# Recognition of an HTH ArsR-type domain by a minibinder

Target, a cyanobacterial HTH ArsR-type domain-containing protein: MQLTSTCDYLQLSPAALALMADFFKVLSEVSRLQIICCLKSGAKNVTQIIEATGLGQANVSKHLKLLAQAGIVTRTQQGVSVYYEIANPLLFEVCDLVCESLVAQMQQQNQQLEQLRAIKSAV

Starting minibinder: PFSFIRSMSFSEFMSAFERLLRRAVRRAGRADQAFDVFELLEGAFDDDGDDDEEFDSNIYALKEFFESTGASELFDLFLEYLDFYKARRRRAQ

Predicted complex (target, then binder):
Amino acid sequence: MQLTSTCDYLQLSPAALALMADFFKVLSEVSRLQIICCLKSGAKNVTQIIEATGLGQANVSKHLKLLAQAGIVTRTQQGVSVYYEIANPLLFEVCDLVCESLVAQMQQQNQQLEQLRAIKSAV
Amino acid sequence: PFSFIRSMSFSEFMSAFERLLRRAVRRAGRADQAFDVFELLEGAFDDDGDDDEEFDSNIYALKEFFESTGASELFDLFLEYLDFYKARRRRAQ
Repeated sequence: MQLTSTCDYLQLSPAALALMADFFKVLSEVSRLQIICCLKSGAKNVTQIIEATGLGQANVSKHLKLLAQAGIVTRTQQGVSVYYEIANPLLFEVCDLVCESLVAQMQQQNQQLEQLRAIKSAV
Repeated sequence: PFSFIRSMSFSEFMSAFERLLRRAVRRAGRADQAFDVFELLEGAFDDDGDDDEEFDSNIYALKEFFESTGASELFDLFLEYLDFYKARRRRAQ
């Protein structure tokens, strides 16, 4: 992946940067990330999201409204049932990149701890 | 036959109606739809919109749901309160 070429195209107007900041602000909540994660397997109604996340009904409803307002999920009605799904699955690629970065950071920290433990154990 | 509901505030009616709805959906084995149905009912009171297809579609979906669960009287109760609520709001404007 060419991270530098992606960054080179981020010459955005102040208005575009504000939209980008708002998008990330919506993602910066554990409950909303849990909802996004459970939708990776497909569309779900509120009851199914509650079961998958363990979150309370009011919490799920509030966050789904915020996610829908931000364009992160789409709401589809089938009869009386209402389903939510991720509007653009490219969101999962963003989340995967963040996870990969965090894993790499944790592996570096673990290697540093292993080196320290080896020094402490030297006789 | 539903004249007593006209003394109820919106929150009083919706709280009482939710209890009736939950009993009806449980009896019909449809309890997993209770939240979605209640949200559609509640949303019908946000009627400052137009006579749009979404409102009409939601009303028809609710009618079909209440008929399929054997709870058509609850739908009649809902419609009577909805009409009363809308008339009351127009007078306040």

All structures and binding effects described here were computed, not measured.

## 1. E39H+E42D

Versus the starting binder, E39H+E42D was predicted to bind better. Both positions lay in the binder's third helix, where neither glutamate had made a lasting contact. His39 packed against the target's Val46, Ser61 and Val82 and hydrogen-bonded to its Ser61 and Tyr84, while Asp42 remained unengaged. The binder's Asp36 also traded a hydrogen bond to the Val82 backbone for bonds to Val46 and Thr47.

A compact ring with polar nitrogens plausibly suited this partly hydrophobic, hydroxyl-bearing site, although the edits were not tested separately. This design became the template, the best so far and the basis for further edits.

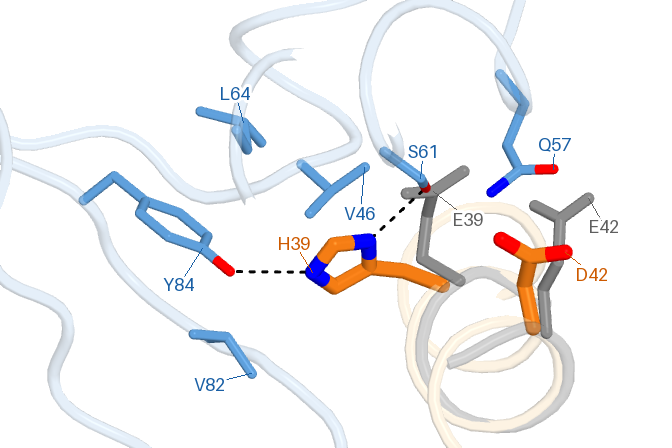
E39H+E42D near target Val46, Ser61, Val82 and Tyr84, with the old binder laid onto the new pose, old side chains gray, new ones orange and target residues blue. Dashes in these pictures mark polar contacts in a single prediction; the description keeps to bonds found in a majority of the models.

## 2. D36H

D36H yielded a binder expected to grip the target far less firmly than the template did, and it was discarded. Asp36, in helix 3, had hydrogen-bonded to the target's Thr47 and Ser81 and to the backbone of Val46 and Thr47. With histidine, no reliable complex emerged. A small carboxylate can accept several hydrogen bonds at once, an arrangement the larger ring probably could not reproduce.

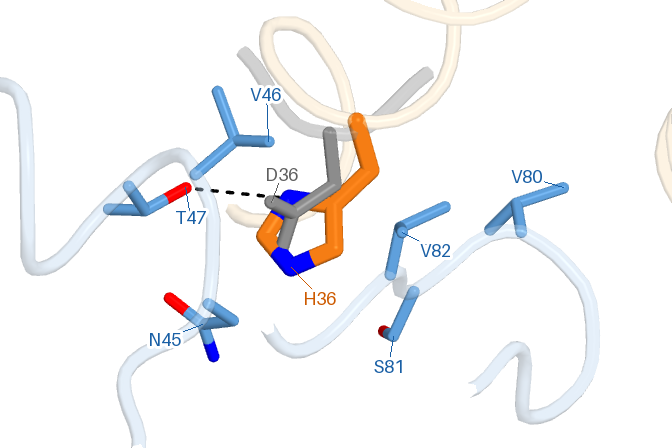
D36H beside target Asn45, Val46, Thr47 and Ser81.

## 3. E54Y+F65L

Variant E54Y+F65L showed a large loss of predicted affinity and was dropped. In the binder's fourth helix, Glu54 had formed a salt bridge with the target's Arg75, and Phe65 had rested against its Val80. The variant had no dependable placement on the target. Loss of the charge pair, a smaller hydrophobic surface at position 65, or both could have been responsible.

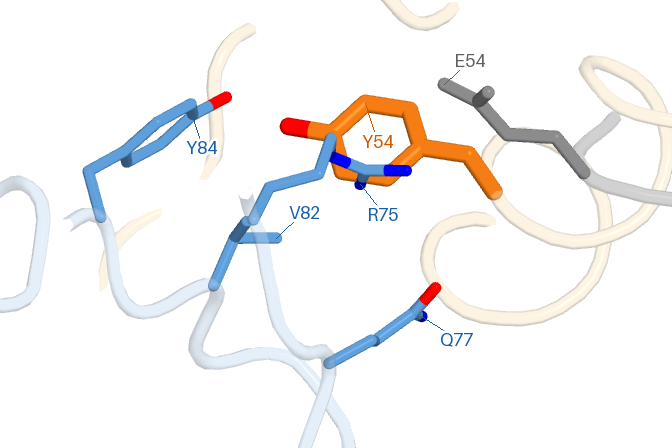
E54Y near target Arg75 and Gln77, with the variant laid onto the earlier design's pose.

## 4. S57L

In a word, the prediction for S57L was worse, so the template stood. The binder's Ser57, in helix 4, had hydrogen-bonded to the target's Gln77, which leucine only grazed. A new contact between binder Leu40 and target Val82 evidently did not compensate. A small hydroxyl seemed a better partner for the glutamine amide than a branched hydrocarbon.

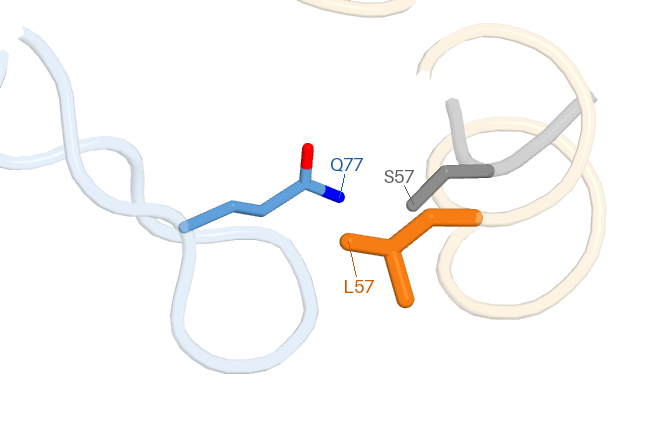
S57L beside target Gln77.

## 5. F35D

Against the template, F35D was predicted to bind better, and it was carried forward. Phe35, in helix 3, had lain against the target's Thr47, Ile50 and Gln57, and aspartate kept the latter two contacts. With no new bond appearing, the contacts did not explain the gain. Possibly this partly polar surface accommodated a short, hydrophilic side chain more easily than an aromatic ring.

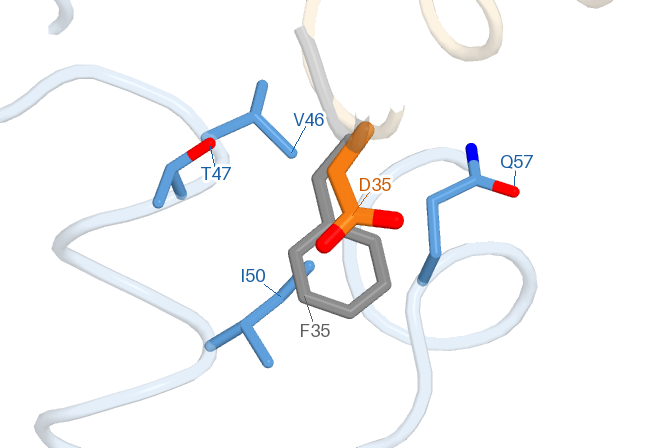
F35D with target Val46, Thr47, Ile50 and Gln57.

## 6. E54Q+F65E

E54Q+F65E produced a binder with a far weaker modelled grip than the template's, and it was set aside. Glutamine removed the charge that had paired with the target's Arg75, while glutamate put a charge where phenylalanine had covered its Val80. No trustworthy bound arrangement was found. Either edit could have been costly, and their shares could not be separated.

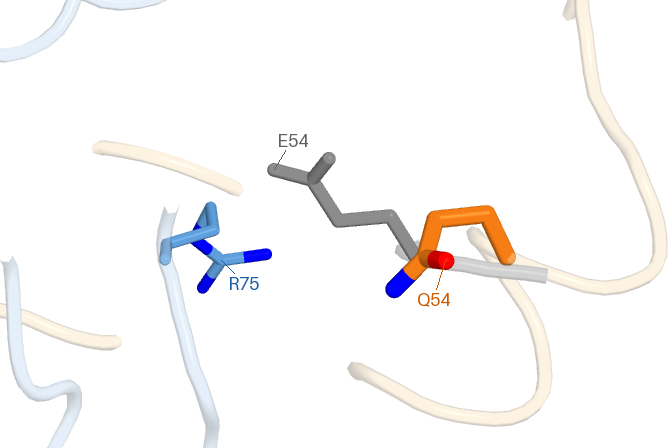
E54Q near target Arg75, with the variant laid onto the earlier design's pose.

## 7. F38M

Variant F38M brought a gain in predicted affinity and became the template. Both phenylalanine and methionine at this helix 3 position packed against the target's Gln57, so the contacts offered no clear explanation. A slender, flexible side chain may have fitted against the glutamine more comfortably than a rigid ring.

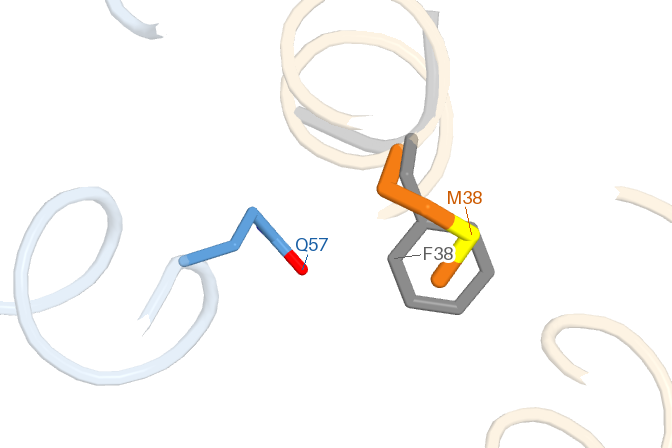
F38M beside target Gln57.

## 8. D35N

The predicted effect of D35N was best summed up as neutral, and Asp35 was retained. Asparagine met the target's Ile50 and Gln57 just as aspartate had. Since the two are similar in shape, the earlier gain over phenylalanine probably reflected small size or polarity more than negative charge.

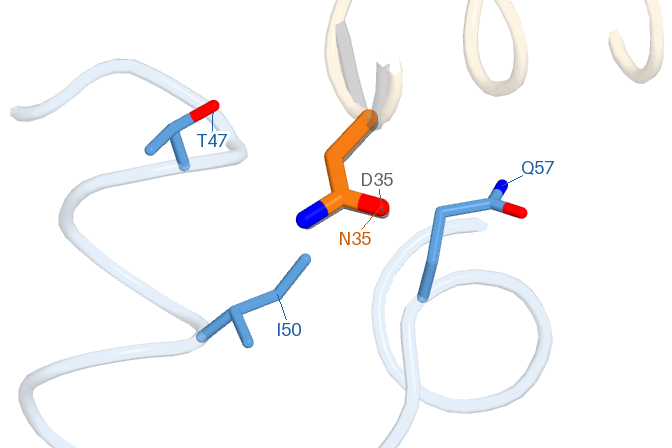
D35N with target Thr47, Ile50 and Gln57.

## 9. D42S

Relative to the template, D42S was predicted to bind about equally well and was not adopted. In the current template, the binder's Asp42 hydrogen-bonded to the target's Gln57, whereas serine merely brushed Gln57 and Ser61. Binder Asp36 meanwhile gained a contact with target Asn45. The lost bond apparently contributed little, or its loss was offset.

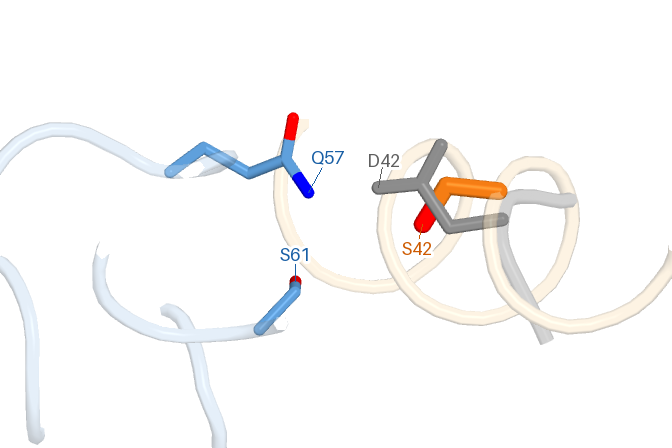
D42S near target Gln57 and Ser61.

## 10. F65M

F65M gave a binder expected to hold the target less firmly than the template did, so Phe65 stayed. Methionine still packed against the target's Val80, but the broad aromatic face may have covered it better or supported helix 4 more effectively. The same exchange had helped at position 38, so its value depended on the surroundings. The result also suggested that losing Phe65 had contributed to the declines in designs 3 and 6.

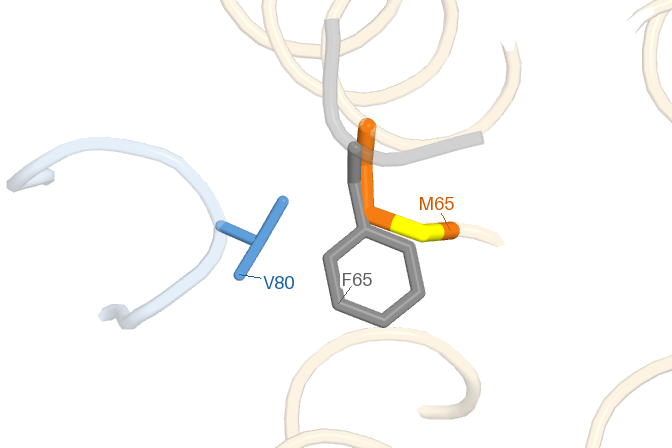
F65M beside target Val80.

## 11. D32E

Variant D32E left predicted affinity about level and was not kept. Asp32, in helix 3, had scarcely reached the target's Thr47. Glu32 hydrogen-bonded to it through the binder's backbone, an interaction that needs no particular side chain. Elsewhere, binder Asp48 gained a salt bridge to target Lys65 and a hydrogen bond to Gln69. These added polar contacts brought no evident benefit, perhaps because water competed for the same groups.

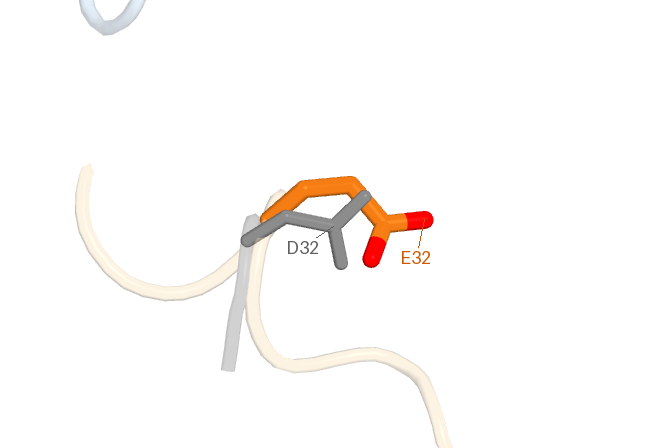
D32E, with no target residue close enough to be drawn.

## 12. S57E+A61L

For S57E+A61L, the one-word forecast was worse, and the template was unchanged. The binder's Ser57 had lightly touched the target's Gln77, but glutamate found no regular partner. Also in helix 4, Ala61 had nestled against the target's Gly79 and Val80, whereas leucine met Gln77 and Gly79. Binder Asn58 lost its hydrogen bond to Gln77, and Glu54 its packing against Arg75. The larger side chains may have pushed the helix away, though neither could be blamed individually.

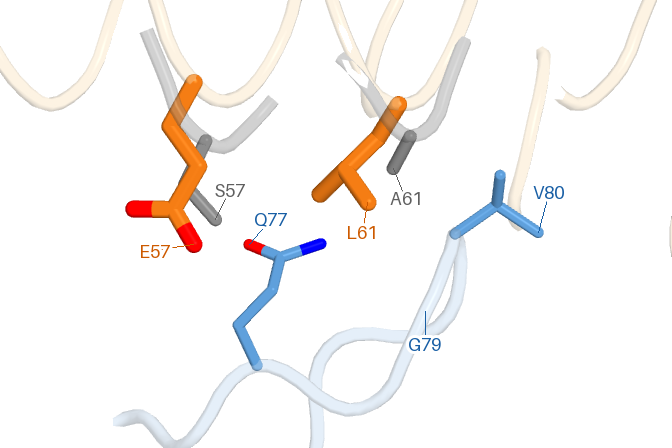
S57E+A61L near target Gln77, Gly79 and Val80.

## 13. H39W

Compared with the template, H39W was predicted to bind far worse and was rejected. Tryptophan still touched the target's Val46 and Ser61, but lacked histidine's packing against Val82 and Tyr84 and both of its hydrogen bonds. Binder Asp35 lost its contacts, and Asp36 its bond to the Val46 backbone, although a few contacts appeared at target Val80 and Arg75. The double ring was probably too large for the site and displaced its neighbors.

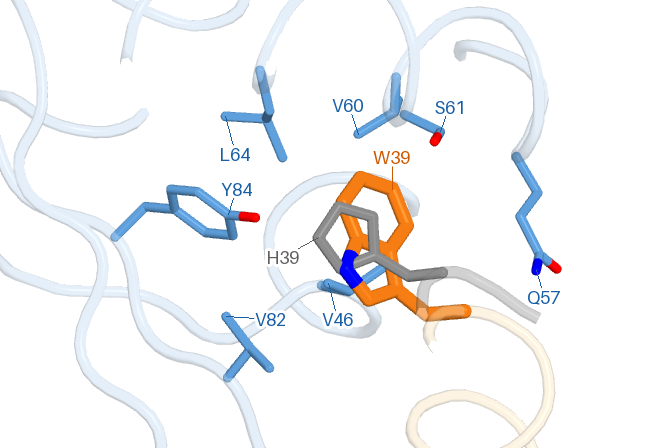
H39W among target Val46, Ser61, Leu64, Val82 and Tyr84.

## 14. D36Y+V37Y

D36Y+V37Y yielded a binder whose computed hold was far weaker than the template's, and it went no further. Asp36 had bonded to the target's Val46, Thr47 and Ser81, and Val37 had packed against its Val80. With two adjacent tyrosines, no credible complex was obtained. As with D36H, replacing the carboxylate with a ring probably broke the hydrogen-bond network, though crowding at position 37 could also have mattered.

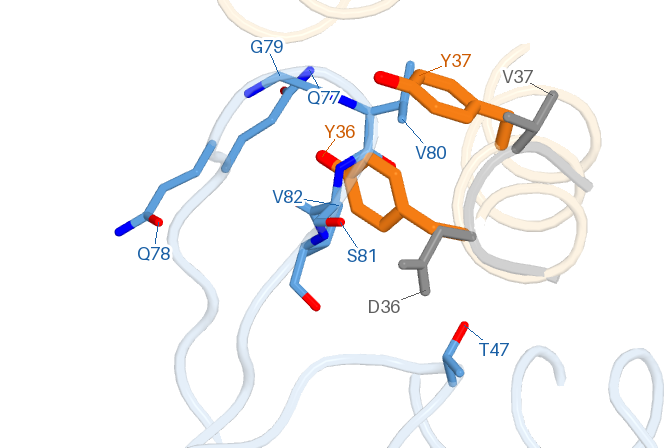
D36Y+V37Y near target Thr47, Val80 and Ser81, with the variant laid onto the earlier design's pose.

## 15. G43L+G49V

Variant G43L+G49V registered a predicted affinity gain and became the template. Neither glycine had made a persistent contact. Leu43, in helix 3, packed against the target's Lys65 and Arg75, while Val49, in the following loop, only skimmed Arg75. Binder Asp42 gave up its bond to target Gln57 and replaced binder Asp46 as the salt-bridge partner of Lys65. Binder Asp48 gained a hydrogen bond to Gln69.

Lysine and arginine have long hydrocarbon stems on which leucine can rest, and replacing glycines may also have stiffened the binder. Either edit could have supplied the benefit.

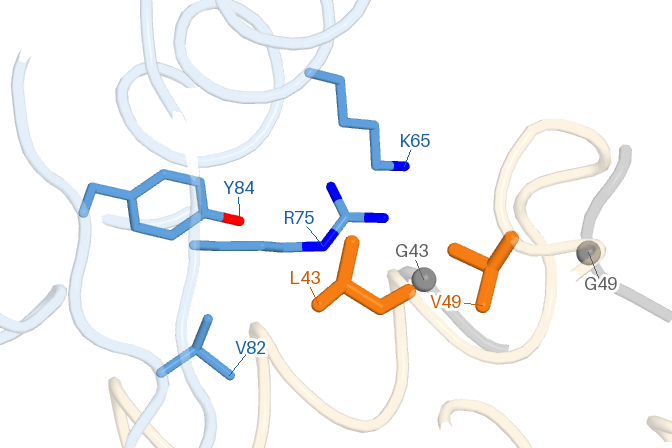
G43L+G49V with target Lys65, Arg75, Val82 and Tyr84.

## 16. D48E

Put in a word, D48E was predicted to be neutral, and Asp48 was retained. In the binder's loop, aspartate had both touched and hydrogen-bonded to the target's Gln69, whereas the longer glutamate only touched it. That bond appeared to matter little.

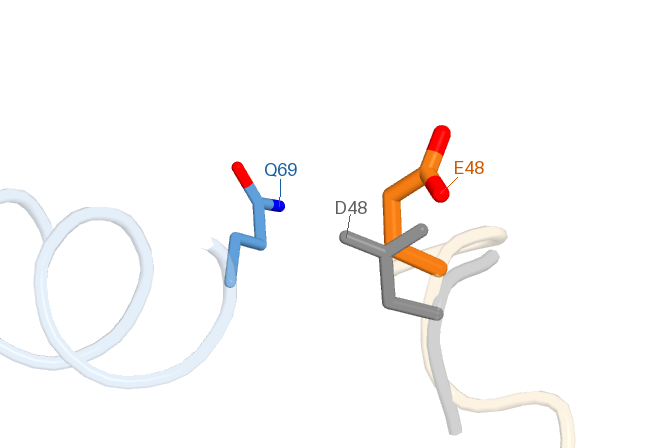
D48E beside target Gln69.

## The final design and the target's preferences

The best binder was design 15, which carried F35D+F38M+E39H+E42D+G43L+G49V. It had a confidently modelled interface and was predicted to bind far better than the starting minibinder.

Final sequence: PFSFIRSMSFSEFMSAFERLLRRAVRRAGRADQADDVMHLLDLAFDDDVDDDEEFDSNIYALKEFFESTGASELFDLFLEYLDFYKARRRRAQ

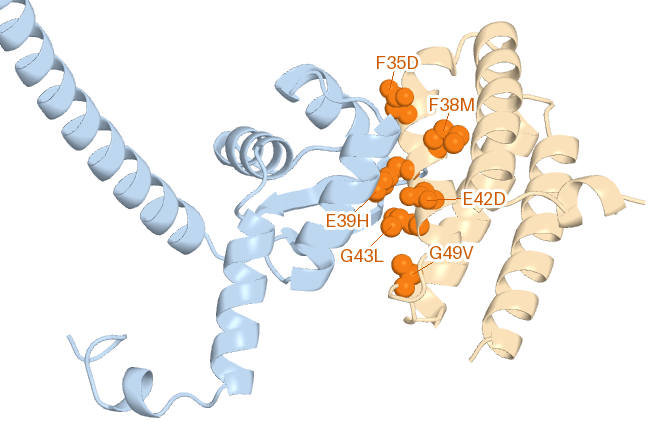
The final complex, with the target pale blue, the binder pale orange and side chains that differ from the start as orange spheres.

The predictions favored an interface built on two compact residues in the binder's helix 3. Asp36 supplied a carboxylate to the target's Asn45, Val46 backbone, Thr47 and Ser81. His39 fitted among the target's Val46, Leu64 and Val82 while hydrogen-bonding to its Ser61 and Tyr84. Around them, the models preferred a small polar residue at binder position 35 and methionine at 38, both facing target Gln57. Leu43, against target Lys65 and Arg75, was favored in combination with Val49.

On helix 4, the predictions favored Phe65, which joined binder Val37 and Leu40 around the target's Val80, and a small polar Ser57 facing Gln77. Keeping Glu54 opposite Arg75 and a small Ala61 against Gly79 also looked prudent, although both were changed only in paired edits. Binder positions 32, 42 and 48 tolerated the modest polar exchanges tried. The changes to avoid, by these predictions, were a ring at 36, a bulkier ring at 39, larger side chains in the 57 and 61 region, and loss of the aromatic ring at 65.